# Tuning a nanobody against a guanylate cyclase-related protein

The target is a guanylate cyclase-related protein from Archangiaceae, possibly a single domain of it: MRTSPLTPPPLAVEPMTRAILFEGLFVHGLPRNERFEAEMREAGFDRDDLLPQYPLKLFRQCLDIACKHFYPGLTVEEGRRRLGQQFVQGFGQTVLGRVVSVSVPLLGPARFLKKFPEHLRFDSSPIVVNAVQVSERQFRMEFRTGVGLSPYFLCGLLEEALRMARVTPVIRVAPTSPISFDLHITW

The starting nanobody, numbered sequentially rather than by an antibody scheme: EVQLQASGGGFVQPGGSLRLSCAASGSTFDIYVVGWFRQAPGKEREFVSAISDDPEGRSYYADSVKGRFTISRDNSKNTVYLQMNSLRAEDTATYYCAPLDYIWRLDERDYWGQGTQVTVSS

The two are predicted to dock like this:
Amino acid sequence: MRTSPLTPPPLAVEPMTRAILFEGLFVHGLPRNERFEAEMREAGFDRDDLLPQYPLKLFRQCLDIACKHFYPGLTVEEGRRRLGQQFVQGFGQTVLGRVVSVSVPLLGPARFLKKFPEHLRFDSSPIVVNAVQVSERQFRMEFRTGVGLSPYFLCGLLEEALRMARVTPVIRVAPTSPISFDLHITW
Amino acid sequence: EVQLQASGGGFVQPGGSLRLSCAASGSTFDIYVVGWFRQAPGKEREFVSAISDDPEGRSYYADSVKGRFTISRDNSKNTVYLQMNSLRAEDTATYYCAPLDYIWRLDERDYWGQGTQVTVSS
């Protein structure tokens, strides 16, 4: 009797994210650029024909394309930080995001960080985010992700959002595995 | 999941006043920031006003309503109010309230509740 062959893994559900993530950065956060937009369309994103959802791995590809076109002289770390900052500025131009400049100051930095994990909900995604308050002015954000956002993109995003809360944060990345990391946030 | 319900809309003449109410279901009111929004037919939903839960009631207003609308909060009743004075035809809309603790969820349809209609007759 032949022993069982290795069973192929079941088909993975591809993590999806909502268009608002793409719209904030790639429609509103970055200027029009013909070469950039052509390469984005080749990858699967057309800013002039938005879909309701996109694969999360496409977002990572799009970050790399954007860094190449807009920040070719920066390190990967700094380019991704700049894109995170541009996301917050671009998101503020959407109907939904126009309230960011009101709500974040009203929450303040601690309440904003405490609530932040619920803001990062990705359909069909195994991403888990926990907010741990270490002290009055210190948080650790724990990211457990099989796919997803660059730690440095998240640094830029959180830096810009926390500046709206009237603080100047310092954020350090601490990798915990190839697919997980902590952000150590002080202000 | 927290959902807020707006009420108190109606018909009013230009220059008139209305007071809207926004209440959470149940007895727990752990929402730090509440916002009012409005949407006229064929237009985007727009921000109107917001208020925090702190005792001094820090608040914000859209420029279009500043000086005419007053937001307030009674934590003992778990209710936020929007006093609308000097109403104009352009204030005609369905008014919604929502928690702003979870700002990224504002694009979810079922986050908003039904709203309350305000009609300022011309």
């Amino acid at each position: 009797m032949r022993t069982s062959p290795l069973t192929p893994p079941p088909l993975a559900v591809e993590p999806m994210t909502r268009a608002i993530l793409f719209e904030g950065l790639f429609v509103h956060g970055l200027p029009r650029n013909e070469r950039f937009e052509a390469e984005m369309r080749e990858a699967g994103f057309d800013r002039d024909d938005l879909l309701p959802q996109y694969p999360l791995k496409l977002f990572r590809q799009c970050l790399d394309i954007a860094c190449k076109h807009f920040y070719p002289g920066l390190t990967v770390e700094e380019g991704r930080r700049r894109l995170g900052q541009q996301f917050v500025q671009g998101f503020g131009q959407t109907v939904l995001g126009r309230v960011v400049s009101v709500s974040v100051p009203l929450l303040g930095p601690a309440r904003f960080l405490k609530k932040f994990p619920e803001h990062l909900r990705f359909d069909s995604s195994p991403i888990v985010v926990n907010a741990v308050q270490v002290s009055e002015r210190q948080f650790r954000m724990e990211f457990r992700t099989g796919v997803g956002l660059s730690p440095y993109f998240l640094c830029g995003l959180l830096e810009e959002a926390l500046r709206m809360a009237r603080v100047t944060p310092v954020i350090r990345v601490a990798p915990t595995s190839p697919i997980s990391f902590d952000l150590h946030i002080t202000w | 999941e927290v959902q807020l319900q707006a009420s108190g809309g109606g018909f009013v003449q230009p220059g008139g006043s209305l007071r809207l109410s926004c209440a959470a279901s149940g007895s727990t009111f752990d929402i730090y920031v509440v916002g009012w929004f409005r949407q006229a037919p064929g237009k985007e939903r727009e921000f109107v006003s917001a208020i925090s839960d702190d005792p001094e009631g820090r608040s914000y207003y859209a420029d279009s309503v500043k000086g005419r609308f007053t937001i307030s909060r009674d934590n003992s009743k778990n209710t936020v109010y929007l006093q609308m004075n000097s109403l104009r035809a352009e204030d005609t809309a369905t008014y919604y309230c929502a928690p702003l603790d979870y700002i990224w969820r504002l694009d979810e349809r079922d986050y908003w509740g039904q709203g309350t209609q305000v009609t300022v007759s011309s």

Every structure and binding effect here comes from computation, not measurement.

## 1. Tyr102 to Phe

Applied to the starting design, our first reference, Tyr102 to Phe is predicted to be binding-neutral. In the binder's CDR3 loop, Tyr102 rests against target Lys115 and Glu118 and hydrogen-bonds to the lysine. Phe keeps both contacts but loses the bond, suggesting that the ring matters more than its hydroxyl. The reference keeps Tyr.

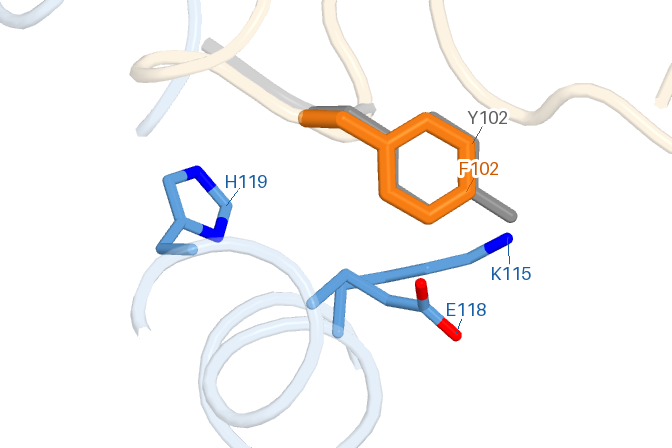
Tyr102 to Phe beside target Lys115, Glu118 and His119, with the old side chain gray, the new one orange and target residues blue. Here and below, any dashes link polar atoms that lie close in one sampled model; the text follows the consensus of the predictions, so the two can differ.

## 2. Asp101 to Glu

Basically, Asp101 to Glu pushes predicted binding downward. This CDR3 aspartate forms a salt bridge with target Lys115. Glu still touches the lysine and reaches target Leu107, while binder Leu100 gains a backbone hydrogen bond to target Ser103, but the salt bridge disappears. The charge is unchanged, so the extra methylene probably misplaces the carboxylate. Asp stays.

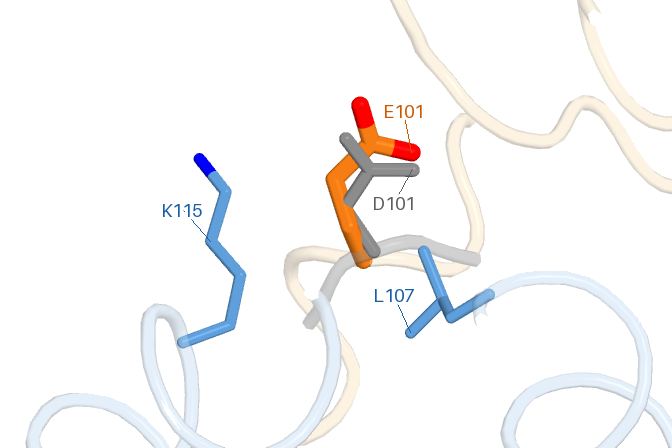
Asp101 to Glu near target Leu107 and Lys115.

## 3. Asp101 to Glu, Arg109 to Pro

As long as Asp101 to Glu and Arg109 to Pro are both included, the binder is expected to underperform the reference. Arg109, also in CDR3, has no stable contact to lose. The variant cannot be placed reliably on the target, so its contacts are unknown, but Glu101 alone already accounts for a setback. Neither substitution is kept.

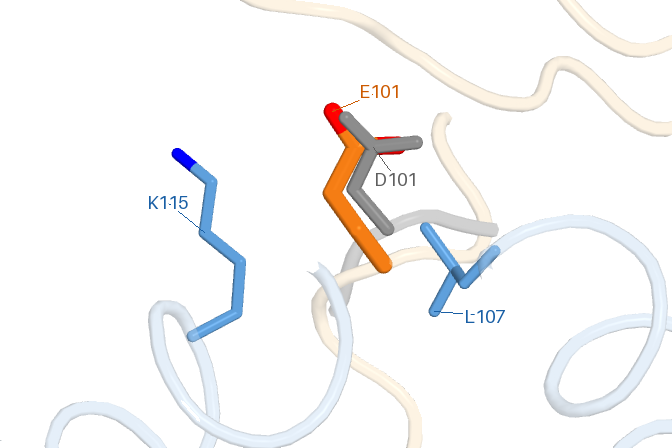
Asp101 to Glu with target Leu107 and Lys115.

## 4. Asp53 to Gln, Asp101 to Asn

The change is Asp53 to Gln with Asp101 to Asn, and the modelled hold on the target is much looser. In the reference, Asp53 in CDR2 pairs with target Arg111, and Asp101 with target Lys115. Neutral amides cannot form either salt bridge. That is a plausible cause, though the binding position is uncertain and the two effects cannot be separated. Both are dropped.

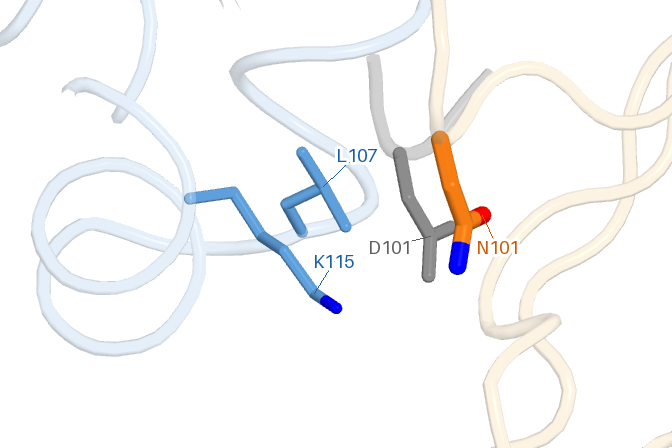
Asp101 to Asn beside target Leu107 and Lys115.

## 5. Arg105 to Thr, Asp107 to Glu

With Arg105 to Thr and Asp107 to Glu, the predicted association seems to deteriorate. Both sit in CDR3: Arg105 lies near the like charge of target Arg121, while Asp107 bridges to target Arg18 and touches target Leu96. Thr should relieve repulsion, but the longer acid may fit less well. Without a dependable model of the complex, that remains a guess. The reference stands.

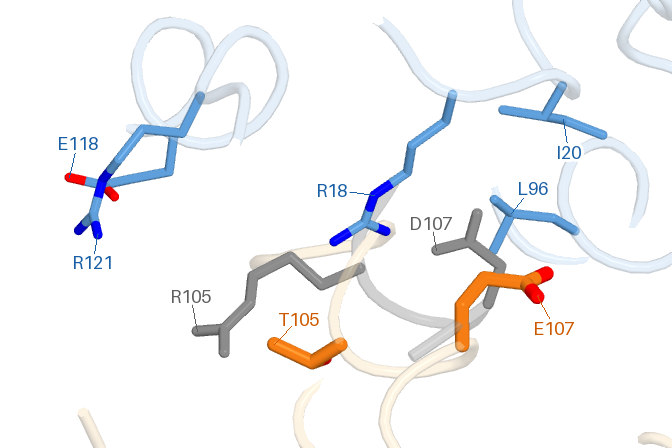
Arg105 to Thr and Asp107 to Glu among target Arg18, Ile20, Leu96, Glu118 and Arg121.

## 6. Trp104 to Gln, Arg105 to Gly

Applied to the reference, Trp104 to Gln with Arg105 to Gly disfavors predicted binding. Trp104, in CDR3, leans on target His119. Gln replaces its broad ring with a polar chain, and Gly makes the backbone more flexible. Either could unsettle the loop, but no clear binding arrangement emerges. The pair is discarded.

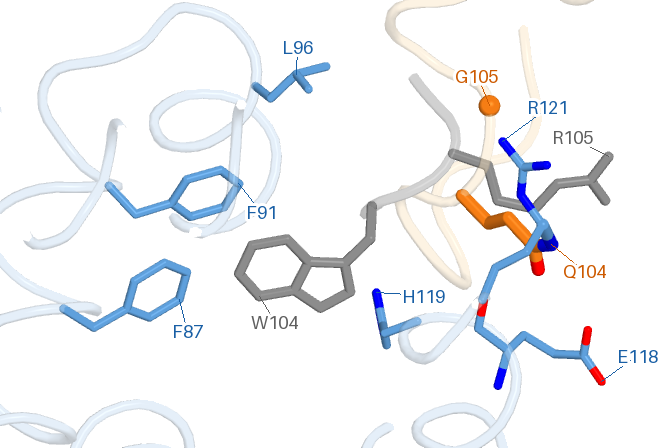
Trp104 to Gln and Arg105 to Gly near target Phe91, Leu96, His119 and Arg121.

## 7. Tyr32 to Phe, Trp104 to Val

Basically, Tyr32 to Phe with Trp104 to Val pushes computed binding upward. In CDR1, Phe32 touches the same target residues as Tyr did: Leu107, Arg111 and Lys115. Val104 likewise keeps the contact with target His119. The contacts therefore explain little, although a compact nonpolar residue may be easier to accommodate than Trp. Both substitutions enter the reference, and neither can take sole credit.

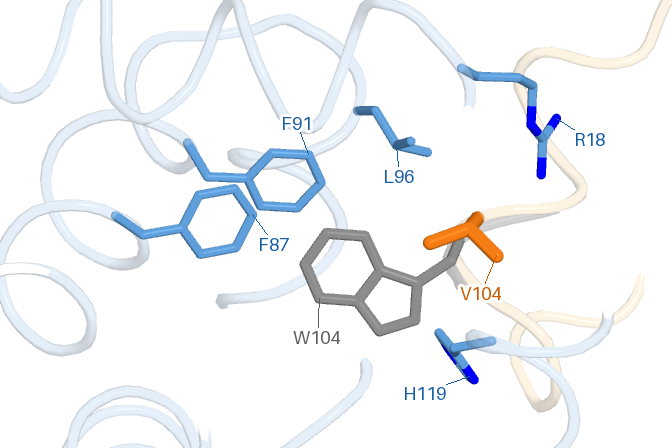
Trp104 to Val among target Arg18, Phe87, Phe91, Leu96 and His119.

## 8. Arg105 to Thr, Asp107 to Gly

As long as Arg105 to Thr and Asp107 to Gly are included, the binder is predicted to fall far short of the new reference. There, Arg105 only grazes target Arg18, while Asp107 bridges to it and touches target Leu96. Gly removes that side chain and may loosen the loop. The variant's placement is too uncertain to divide the blame, and it is set aside.

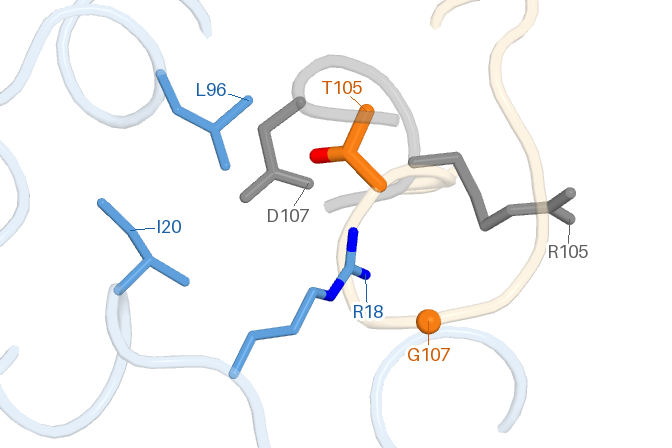
Arg105 to Thr and Asp107 to Gly, laid onto the reference's pose, near target Arg18, Ile20 and Leu96.

## 9. Asp101 to Glu, Arg109 to Pro

The change is Asp101 to Glu with Arg109 to Pro, now alongside Phe32 and Val104, and the predicted hold is much looser. Again the complex has no trustworthy model. Since Arg109 makes no lasting contact, disruption of Asp101's salt bridge to target Lys115 is the likelier cause. The reference is unchanged.

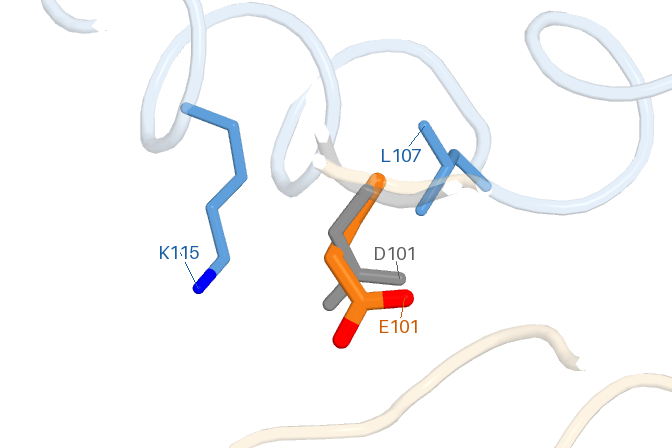
Asp101 to Glu next to target Leu107 and Lys115.

## 10. Asp101 to Glu

With Asp101 to Glu alone, the computed association seems to deteriorate sharply. The binder's position is unresolved here too, but the comparison shows that Glu101 can cause a large loss without the proline. Target Lys115 appears to need an acid of the right length, and Asp101 stays.

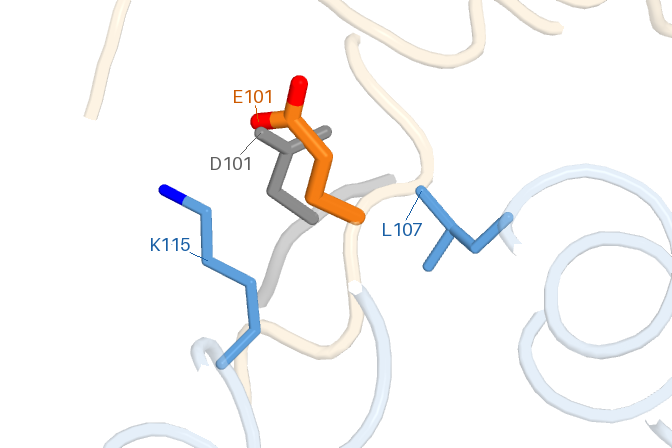
Asp101 to Glu, shown with target Leu107 and Lys115.

## 11. Tyr102 to His, Asp107 to Gly

Applied together, Tyr102 to His and Asp107 to Gly disfavor modelled binding. His102 still meets target Lys115 and Glu118 but loses the hydrogen bond. Gly107 gives up the bridge to target Arg18 and only brushes target Leu96. A new contact between framework Tyr60 and target Leu106 does not compensate. Phe lost the same hydrogen bond harmlessly, so the smaller, more polar ring or the missing acid is more suspect. Neither is kept.

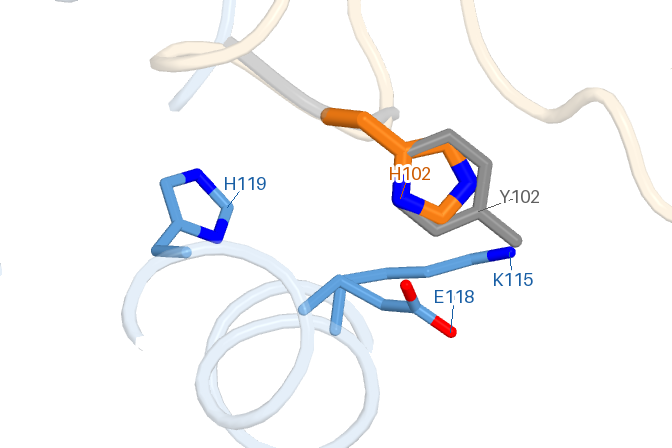
Tyr102 to His beside target Lys115, Glu118 and His119.

## 12. Asp53 to Gly

Basically, Asp53 to Gly pushes predicted binding upward. The salt bridge to target Arg111 vanishes, and Gly makes no regular contact. Instead, binder Ser52 meets target Leu106 and binder Asp101 reaches target Leu107. Binder Phe32 loses its contact with target Lys115, and binder Tyr102 its hydrogen bond to it.

Removing the side chain may let the binder settle against the two leucines, a fit apparently worth more than the charge pair. This also points to Asn101 or Gln53's bulk as the trouble in variant 4. Gly53 joins the reference.

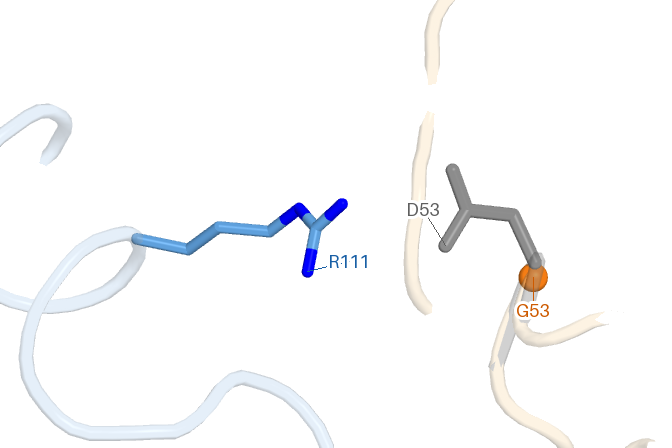
Asp53 to Gly opposite target Arg111.

## 13. Tyr102 to His, Arg109 to Pro

As long as Tyr102 to His and Arg109 to Pro are included, the binder is expected to underperform the reference. Tyr102 now touches target Lys115, Glu118 and His119, whereas His keeps only Glu118. Pro109 just skims target Arg18. The CDR3 backbone gains hydrogen bonds to target Arg18 and His119, but binder Ile103 loses target Phe91, Val100 and Ser103. Both His102 variants fare worse, hinting that a larger ring suits this spot. The pair is dropped.

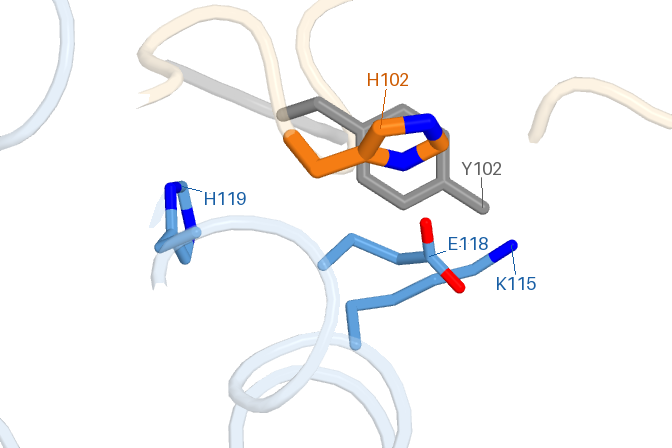
Tyr102 to His with target Lys115, Glu118 and His119.

## 14. Asp107 to Gly, Arg109 to Pro

The change is Asp107 to Gly with Arg109 to Pro, and the predicted hold is neither tighter nor looser. Gly107 loses the bridge to target Arg18 and most of its contact with target Leu96, while Pro109, like Arg, has no stable partner. The bridge thus looks dispensable here, perhaps because proline's rigidity offsets glycine's flexibility. The reference stays as it is.

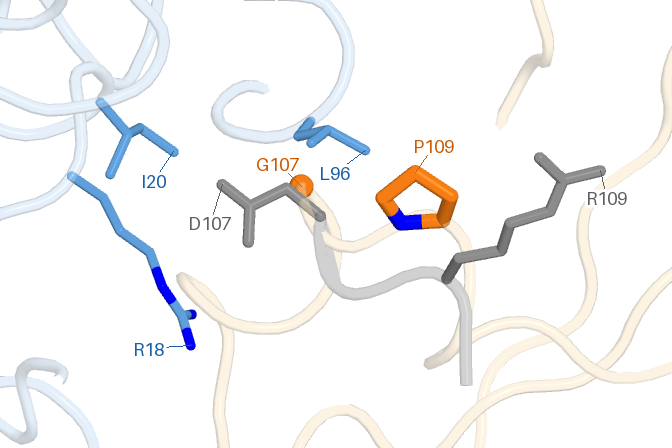
Asp107 to Gly and Arg109 to Pro near target Arg18, Ile20 and Leu96.

## 15. Arg109 to Pro, Asp110 to Pro

With Arg109 to Pro and Asp110 to Pro, the predicted association seems to improve. Neither original CDR3 residue engages the target consistently, but Pro109 now lies against target Arg18 and Pro110 against target Leu96. The backbones of binder Val104 and Arg105 gain hydrogen bonds to target His119 and Arg18, respectively. Binder Leu100 trades its hydrogen bond to target Ser103 for a packing contact, and binder Ile103 leaves target Phe91 and Val100.

Adjacent prolines restrict the backbone and may hold the loop in a shape that suits this surface. Pro110 is never tested alone, so the credit goes to the pair, and both are kept.

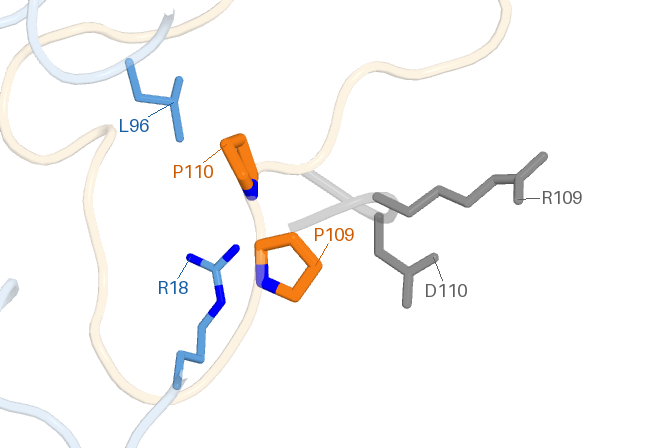
Arg109 to Pro and Asp110 to Pro by target Arg18 and Leu96, with the old binder laid onto the new pose.

## The resulting design

The best design carries Phe32, Gly53, Val104, Pro109 and Pro110. It is predicted to bind far better than the start, with a confidently modelled interface.

Its sequence: EVQLQASGGGFVQPGGSLRLSCAASGSTFDIFVVGWFRQAPGKEREFVSAISGDPEGRSYYADSVKGRFTISRDNSKNTVYLQMNSLRAEDTATYYCAPLDYIVRLDEPPYWGQGTQVTVSS

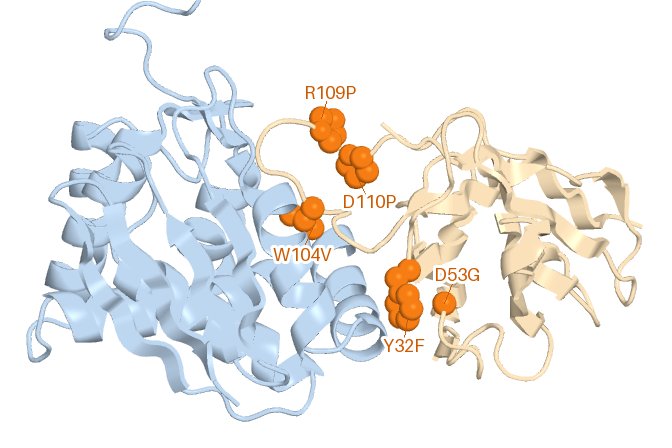
The final complex, with the target pale blue, the binder pale orange and side chains that differ from the start as orange spheres.

## What this target wants

The predictions favor nonpolar and aromatic cover for the target's helical surface. Binder Phe32, Val33, Phe37, Phe47, Tyr60 and Leu100 together cover target Val99, Val102, Leu106 and Leu107, while binder Arg58 hydrogen-bonds to the backbone of target Pro105 and Leu106. Of these positions, only 32 is varied here.

In CDR3, they favor Asp101 facing target Lys115, Tyr or Phe at 102, and compact Val104 against target Phe91 and Leu96. Binder Leu106 nestles among target Ile20, Leu21 and Phe122. The backbone of binder residues 104 to 108 bonds to target Arg18, His119 and Arg121, probably helped by the prolines at 109 and 110.

The clearest thing to avoid is Glu at binder position 101. Asn101, His102, Gln104, and Thr or Gly at 105 also fare poorly, though only in combinations. Salt bridges need judging individually: the predictions favor keeping the one to target Lys115, but prefer Gly53 to the one with target Arg111.